The target was a pentatricopeptide repeat-containing protein from Phaseolus angularis.

Target sequence: MSNKQKIHLHCHSRPPSPDHDNVHNSVSQFRSMFHMRPLPSIYQFGQILGSLTRMKHYSTTTSLFKQMELKGIQSNLVILNIVIYCFWSLS

Starting nanobody (VHH), numbered sequentially along the chain: QVQLQESGGGLVQPGGSLRLSCSASGSISSILLMGWYRQALGKQRELVANILRDGRTIYIDSVKGRFTISRDNAKNMVYLQMNSLKPEDTAVYFCNALTDDPSGPYGLSQYWGQGTQVTVSS

This is the structural model for those sequences.
Amino acid sequence: MSNKQKIHLHCHSRPPSPDHDNVHNSVSQFRSMFHMRPLPSIYQFGQILGSLTRMKHYSTTTSLFKQMELKGIQSNLVILNIVIYCFWSLS
Amino acid sequence: QVQLQESGGGLVQPGGSLRLSCSASGSISSILLMGWYRQALGKQRELVANILRDGRTIYIDSVKGRFTISRDNAKNMVYLQMNSLKPEDTAVYFCNALTDDPSGPYGLSQYWGQGTQVTVSS
């Protein structure tokens, strides 16, 4: 009970929203993962970054990656490729 | 699904040249970028060069001016021309593709070739 509630707790009560709400929820989820103990797997971070990249939210993706680096969460090759793609897409 | 096939590795003397080739087949319209990575014995796999569909390129500093990545979109080929080779370039070289894949675990997918050995021996 003590830990699972924070993972499943969401601001509820509403049906799925337009893309803006989906991006907001993805960003909020990603940032909340920094505070989880134990830390989520690098796979879970990558799933959110990949989803944002598919939705073409390139600058959001690069911003979240930078936050991940600042917190010392080590990337893998998949995430690095995603971020390189996003950087080039912004140029 | 994307399949990558590499060729062109081998043994060369320092200062020599090699040209690596990578052919892509399958769902190639979904490819967002392609590139070359390398892994030396006992080290992590590292980026060497990437190329986007529009021809923009990126290189790590240690290969700039010596290596050239290029693409033939008509043939779905990516090349790595490696000049002025040094012993520190010795590694297995892997072709890589990042694709759009809505059904994949990241909504994107990554594909690797089998690797081709490059050995620069004095």

All structures and outcomes here were computed by a model that predicts the interface, and none has been confirmed by experiment.

The first candidate, L33->F in the nanobody's CDR1, ranked worse than the starting design. The model could not place the nanobody on the target with confidence either before or after the swap, so there were no dependable contacts to compare. Exchanging leucine for a larger aromatic side chain did not settle the complex, and the starting design remained the incumbent.

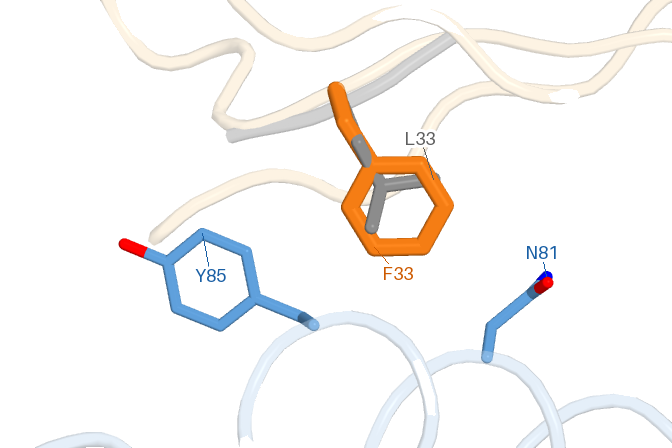
The L33->F swap near target residues N81 and Y85, with the old side chain in gray, the new one in orange and the target's residues in blue. Throughout, dashed lines are the polar contacts of just the one model drawn; the text counts only contacts that most of the models share.

L33->E put a negative charge at the same position and also ranked worse. The binding geometry was again uncertain, which left no basis for blaming a particular clash or a buried charge. The incumbent kept its leucine.

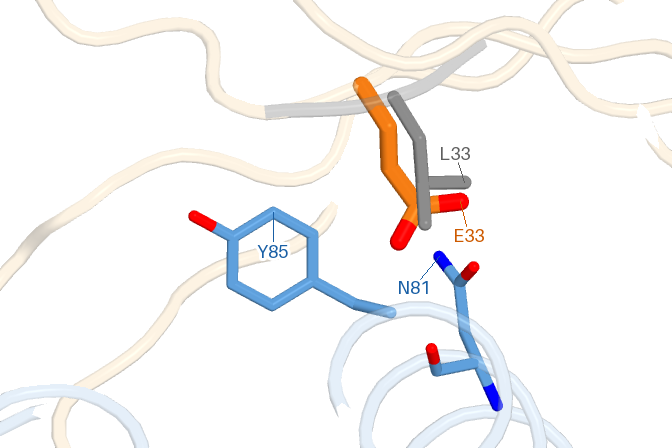
The L33->E swap with target residues N81 and Y85.

The next candidate paired L32->F in CDR1 with L108->I in CDR3, and it was predicted to bind worse. Both swaps preserved hydrophobic character while changing shape, one by adding a ring and the other by moving a branch closer to the backbone. No reliable arrangement of the two proteins emerged, and the loss could not be divided between the swaps. Neither was kept.

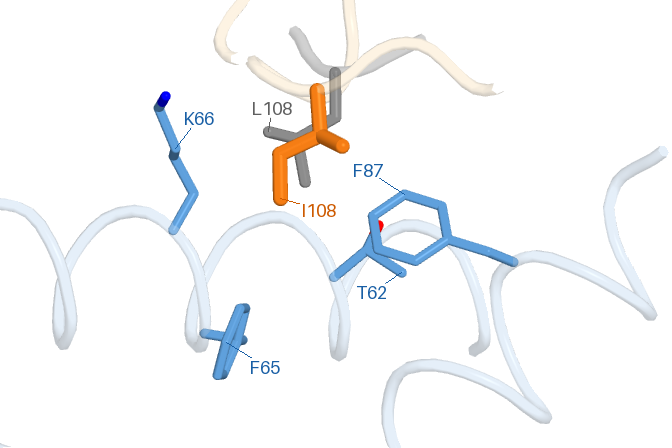
The L108->I swap with target residues T62, F65, K66 and F87, the old binder overlaid on the new pose.

With L32->I, the nanobody ranked below the incumbent. Isoleucine has the same volume as leucine, so even a change of branching in this part of CDR1 was unwelcome. The placement on the target was too uncertain to show why.

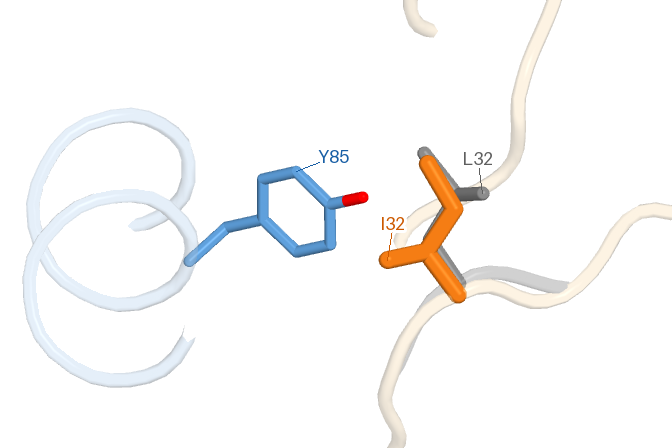
The L32->I swap with target residue Y85, the old binder overlaid on the new pose.

L32->F, this time alone, was predicted to bind worse. It showed that the phenylalanine was unfavorable without its earlier partner, although it left the separate effect of L108->I unknown. There was still no trustworthy interface to inspect, and L32 stayed.

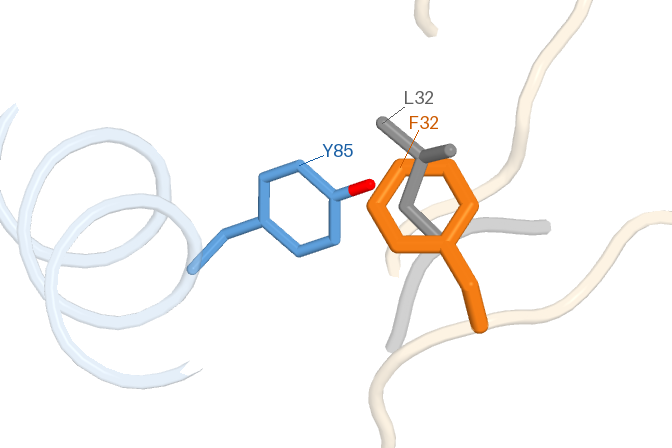
The L32->F swap with target residue Y85.

In CDR2, L52->Y ranked worse as well. Tyrosine brought a bulky ring and a hydroxyl group, but the model remained unsure where the nanobody belonged, so contacts offered no explanation. The starting design was still the incumbent.

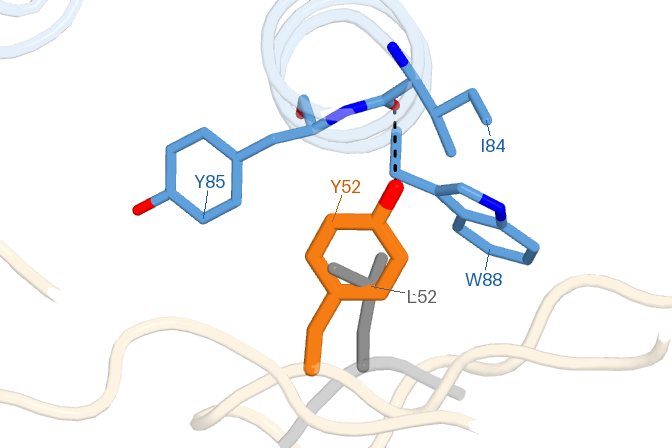
The L52->Y swap with target residues I84, Y85 and W88.

The CDR3 swap L108->F was predicted to bind better. With leucine there, the complex had lacked a dependable pose. With phenylalanine it gained one, and the new ring lay against the target's helical residues G50, T53, R54 and I82. Glycine has no side chain and leaves a shallow hollow on a helix, which a flat ring can cover while touching the nonpolar parts of neighboring threonine, arginine and isoleucine. The phenylalanine probably filled this patch more completely than leucine could, giving CDR3 an anchor. This candidate became the incumbent.

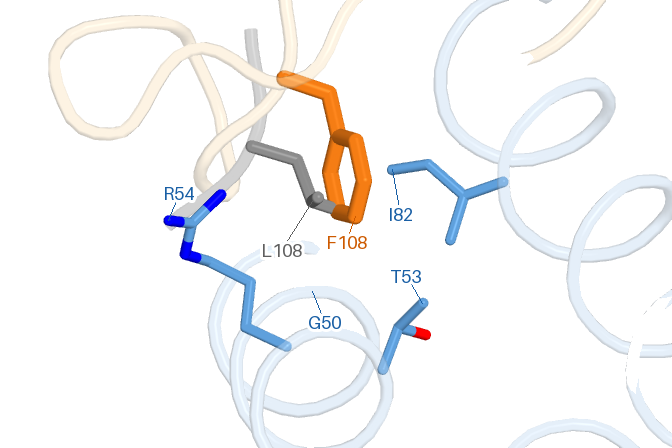
The L108->F swap with target residues G50, T53, R54 and I82.

Combining L32->R in CDR1 with I58->L in CDR2 gave a candidate that ranked worse. In the incumbent, the nanobody's L32 rested against the target's Y85, while its I58 only grazed the target's I84. After the swaps, the model lost confidence in the pose altogether. Replacing a compact hydrophobic contact with a long, charged side chain was a plausible cause, in keeping with the earlier losses at position 32, but I58->L could also have contributed. Both were discarded.

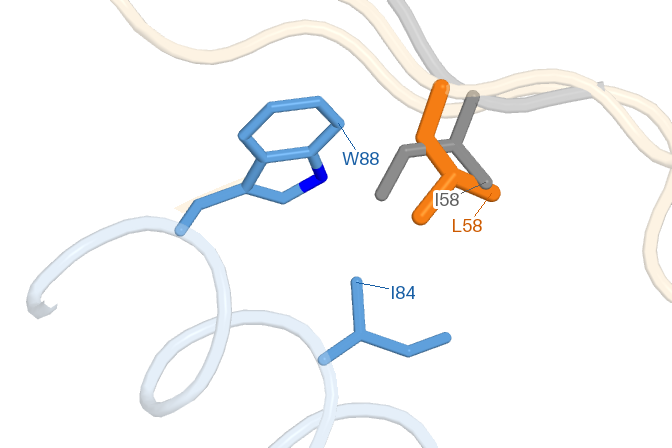
The I58->L swap with target residues I84 and W88.

Two adjacent CDR3 swaps, Y106->V and G107->A, together were predicted to bind far worse. The nanobody's Y106 had been nestled among the target's Y43, G46, Q47, V78, I79 and I82, and had formed a hydrogen bond to N76 in a target loop. The backbone of the nanobody's G107 had made a hydrogen bond to the target's R54. With valine and alanine in their places, the complex no longer had a well-defined pose.

Either swap could have done the damage. Valine has neither the reach of tyrosine nor its hydroxyl, and alanine restricts backbone conformations that glycine adopts easily, which might have disturbed the loop beside F108. The two were not tried separately, and the incumbent retained both original residues.

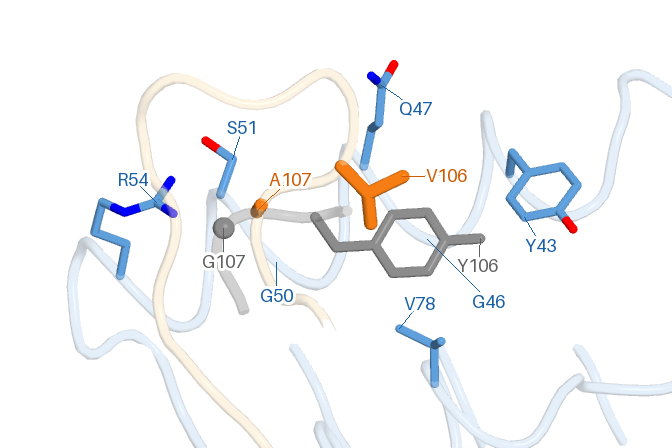
The Y106->V and G107->A swaps with target residues Y43, G46, Q47, G50, S51, R54 and V78.

A candidate carrying R56->K in CDR2 and P105->L in CDR3 ranked better. The nanobody's R56 had lain against the target's W88 and made hydrogen bonds to the W88 backbone and to S91. Lysine kept the contact with the tryptophan but showed neither hydrogen bond in this model. In CDR3, P105 had made no consistent contact with the target, whereas leucine reached Y43 and V78.

The added hydrophobic contact beside Y106 offered a reasonable explanation, and removing proline may also have freed the loop. Because the swaps arrived together, however, neither could be given the credit. Both were carried into the new incumbent.

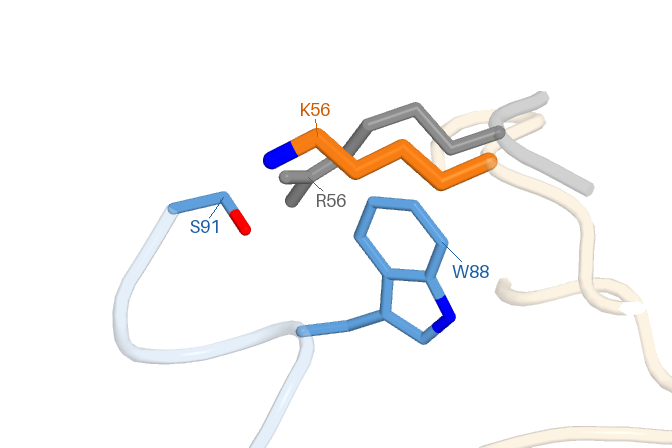
The R56->K swap with target residues W88 and S91.

L52->N, in CDR2, improved the predicted binding. Asparagine touched the target's W88 just as leucine had, and the visible gain lay elsewhere: the nanobody's L33 now met the target's N81, I84 and W88. The slightly smaller, polar side chain may have let CDR1 and CDR2 settle more closely around that helix. This reading also fitted the poor result with bulky tyrosine at position 52, although that swap had been made in the starting design. N52 joined the incumbent.

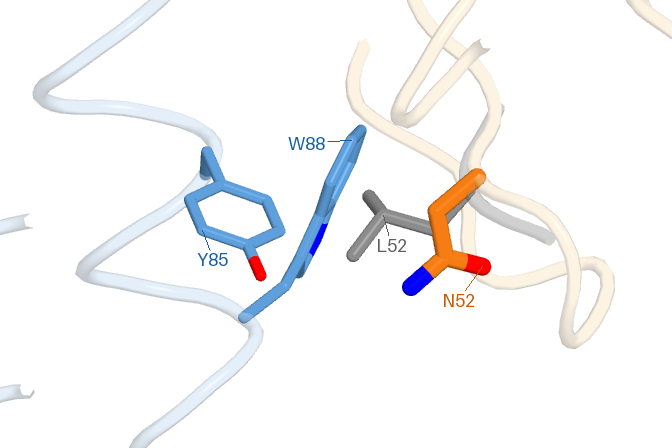
The L52->N swap with target residues Y85 and W88.

The candidate with K56->V ranked worse. In the current incumbent, this CDR2 lysine lay along the target's W88 and also made a hydrogen bond to the backbone of S91. Valine preserved contact with W88 but lost the hydrogen bond, as expected of a short side chain with no donor group. Arginine and lysine had each been able to reach S91, which suggested that the position benefited from a long side chain with a polar tip. K56 was retained.

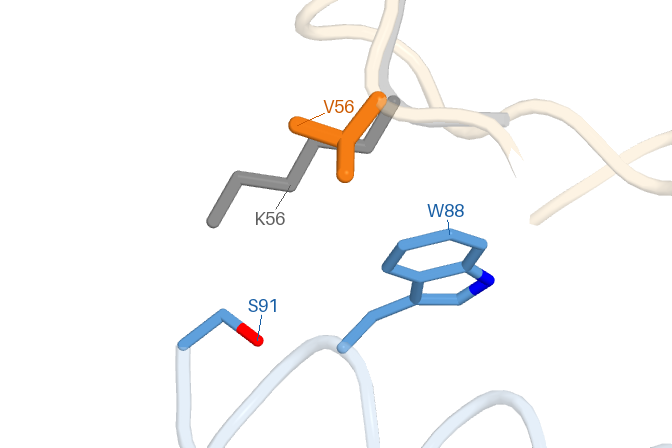
The K56->V swap with target residues W88 and S91.

L33->D left the ranking about the same. The nanobody's L33 had touched the target's N81, I84, Y85 and W88, and aspartate kept only the contact with W88. The surrounding interface shifted too. Nanobody residues L47 and N50 gained contact with the target's I84, N50 exchanged its hydrogen bond to N81 for one to W88, and the nanobody's L98 lost contact with the target's I82.

Those gains may have offset the losses. A residue with broad contacts thus proved replaceable in this background, even though phenylalanine and glutamate had both ranked worse in the starting design. With no advantage to the swap, the incumbent kept L33.

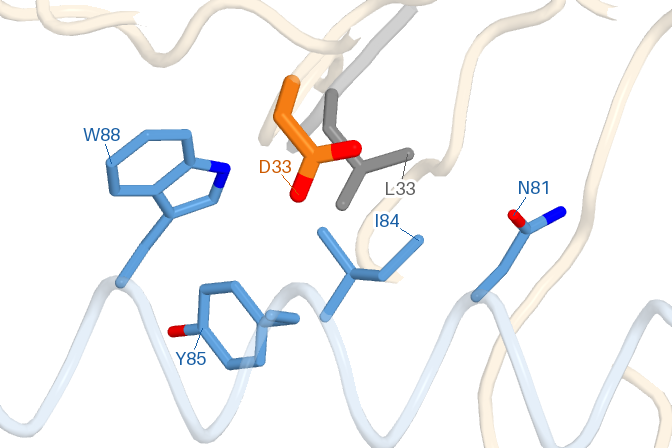
The L33->D swap with target residues N81, I84, Y85 and W88.

Predicted binding was essentially unchanged by L105->I in CDR3. By this stage the incumbent's L105 touched only the target's Y43. Isoleucine touched both Y43 and V78, and the nanobody's framework residue L47 gained contact with the target's L80. The extra contacts brought no clear benefit, suggesting that this site accepted either branched hydrophobic side chain. The incumbent stood.

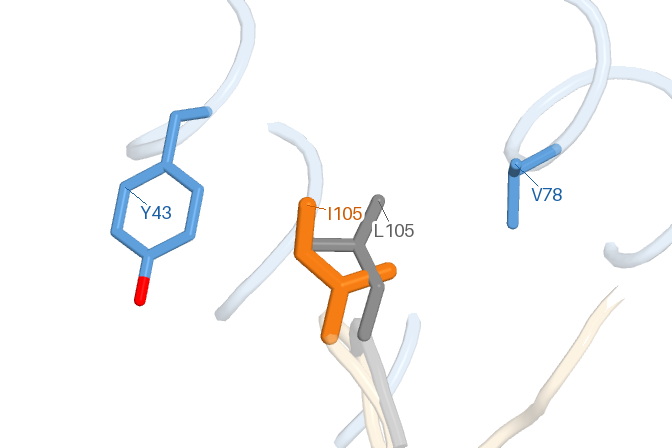
The L105->I swap with target residues Y43 and V78.

L32->H, back in CDR1, was predicted to bind far worse. Histidine still lay against the target's Y85, as leucine had, and the nanobody's N50 even gained contact with the target's I84. The contacts therefore did not explain so large a drop. A rigid, polar ring may have fitted less well against Y85 or altered the shape of CDR1. The swap was rejected.

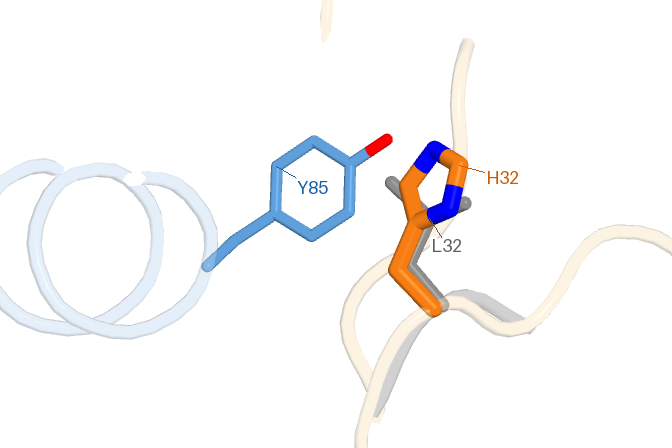
The L32->H swap with target residue Y85.

When L32->F was made in the current incumbent, it ranked far worse. The pattern matched that of histidine, with the target's Y85 still in contact and the nanobody's N50 newly touching I84, and again no lost contact accounted for the result. Phenylalanine is nonpolar, so polarity could not be the common cause. Taken with the losses for isoleucine and for the arginine-containing candidate, this suggested a preference for leucine's particular shape. L32 stayed.

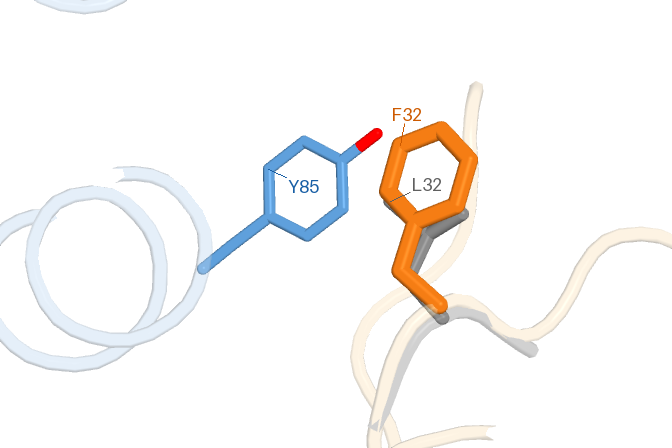
The L32->F swap with target residue Y85.

The best design overall carried L52->N, R56->K, P105->L and L108->F. It ranked far better than the starting nanobody, and its interface was predicted with confidence.

Final sequence: QVQLQESGGGLVQPGGSLRLSCSASGSISSILLMGWYRQALGKQRELVANINRDGKTIYIDSVKGRFTISRDNAKNMVYLQMNSLKPEDTAVYFCNALTDDPSGLYGFSQYWGQGTQVTVSS

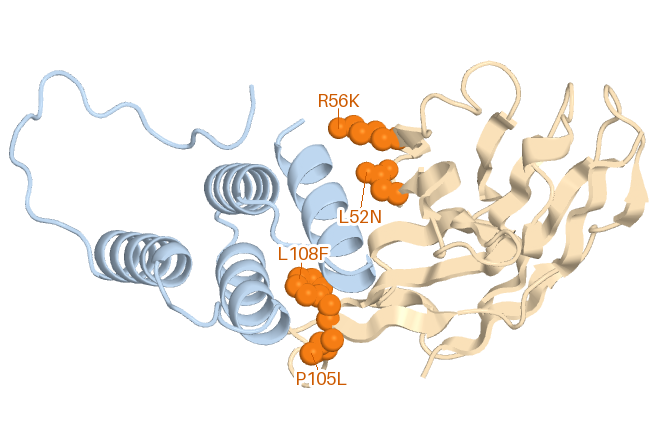
The whole final complex, with the target in pale blue, the nanobody in pale orange and the side chains that differ from the start as orange spheres.

The predictions favored a binder that covered the target's helical surface with aromatic residues in CDR3. Position 108 did best with phenylalanine, lying over the target's G50, T53, R54 and I82. The nanobody's Y106 sat among Y43, G46, Q47, V78, I79 and I82 with a hydrogen bond to N76, and was best kept together with G107. Beside it, position 105 accepted leucine or isoleucine against the target's Y43.

Around the target's Y85 and W88, the favored nanobody residues were leucine at 32, a compact asparagine at 52, and a long hydrogen-bond donor such as lysine at 56 to reach S91. L33 and I58 added contact with W88, though position 33 also tolerated aspartate. The target's N81 formed hydrogen bonds with the nanobody's Y37, N50, N96 and Q110 and touched its L98, while framework residues Y37, R45 and W112 enclosed the target's L77. Those supporting residues were never swapped, so their importance rested on the modelled structure alone.

The predictions argued most strongly against rings at nanobody position 32 and against replacing Y106 and G107 together with valine and alanine. They also disfavored isoleucine at 32, valine at 56 and, in the starting design, tyrosine at 52 and phenylalanine or glutamate at 33. Added contacts alone were a poor guide, and the predictions favored side chains whose shape suited the site, with aromatic bulk at 106 and 108 and a leaner fit at 32 and 52.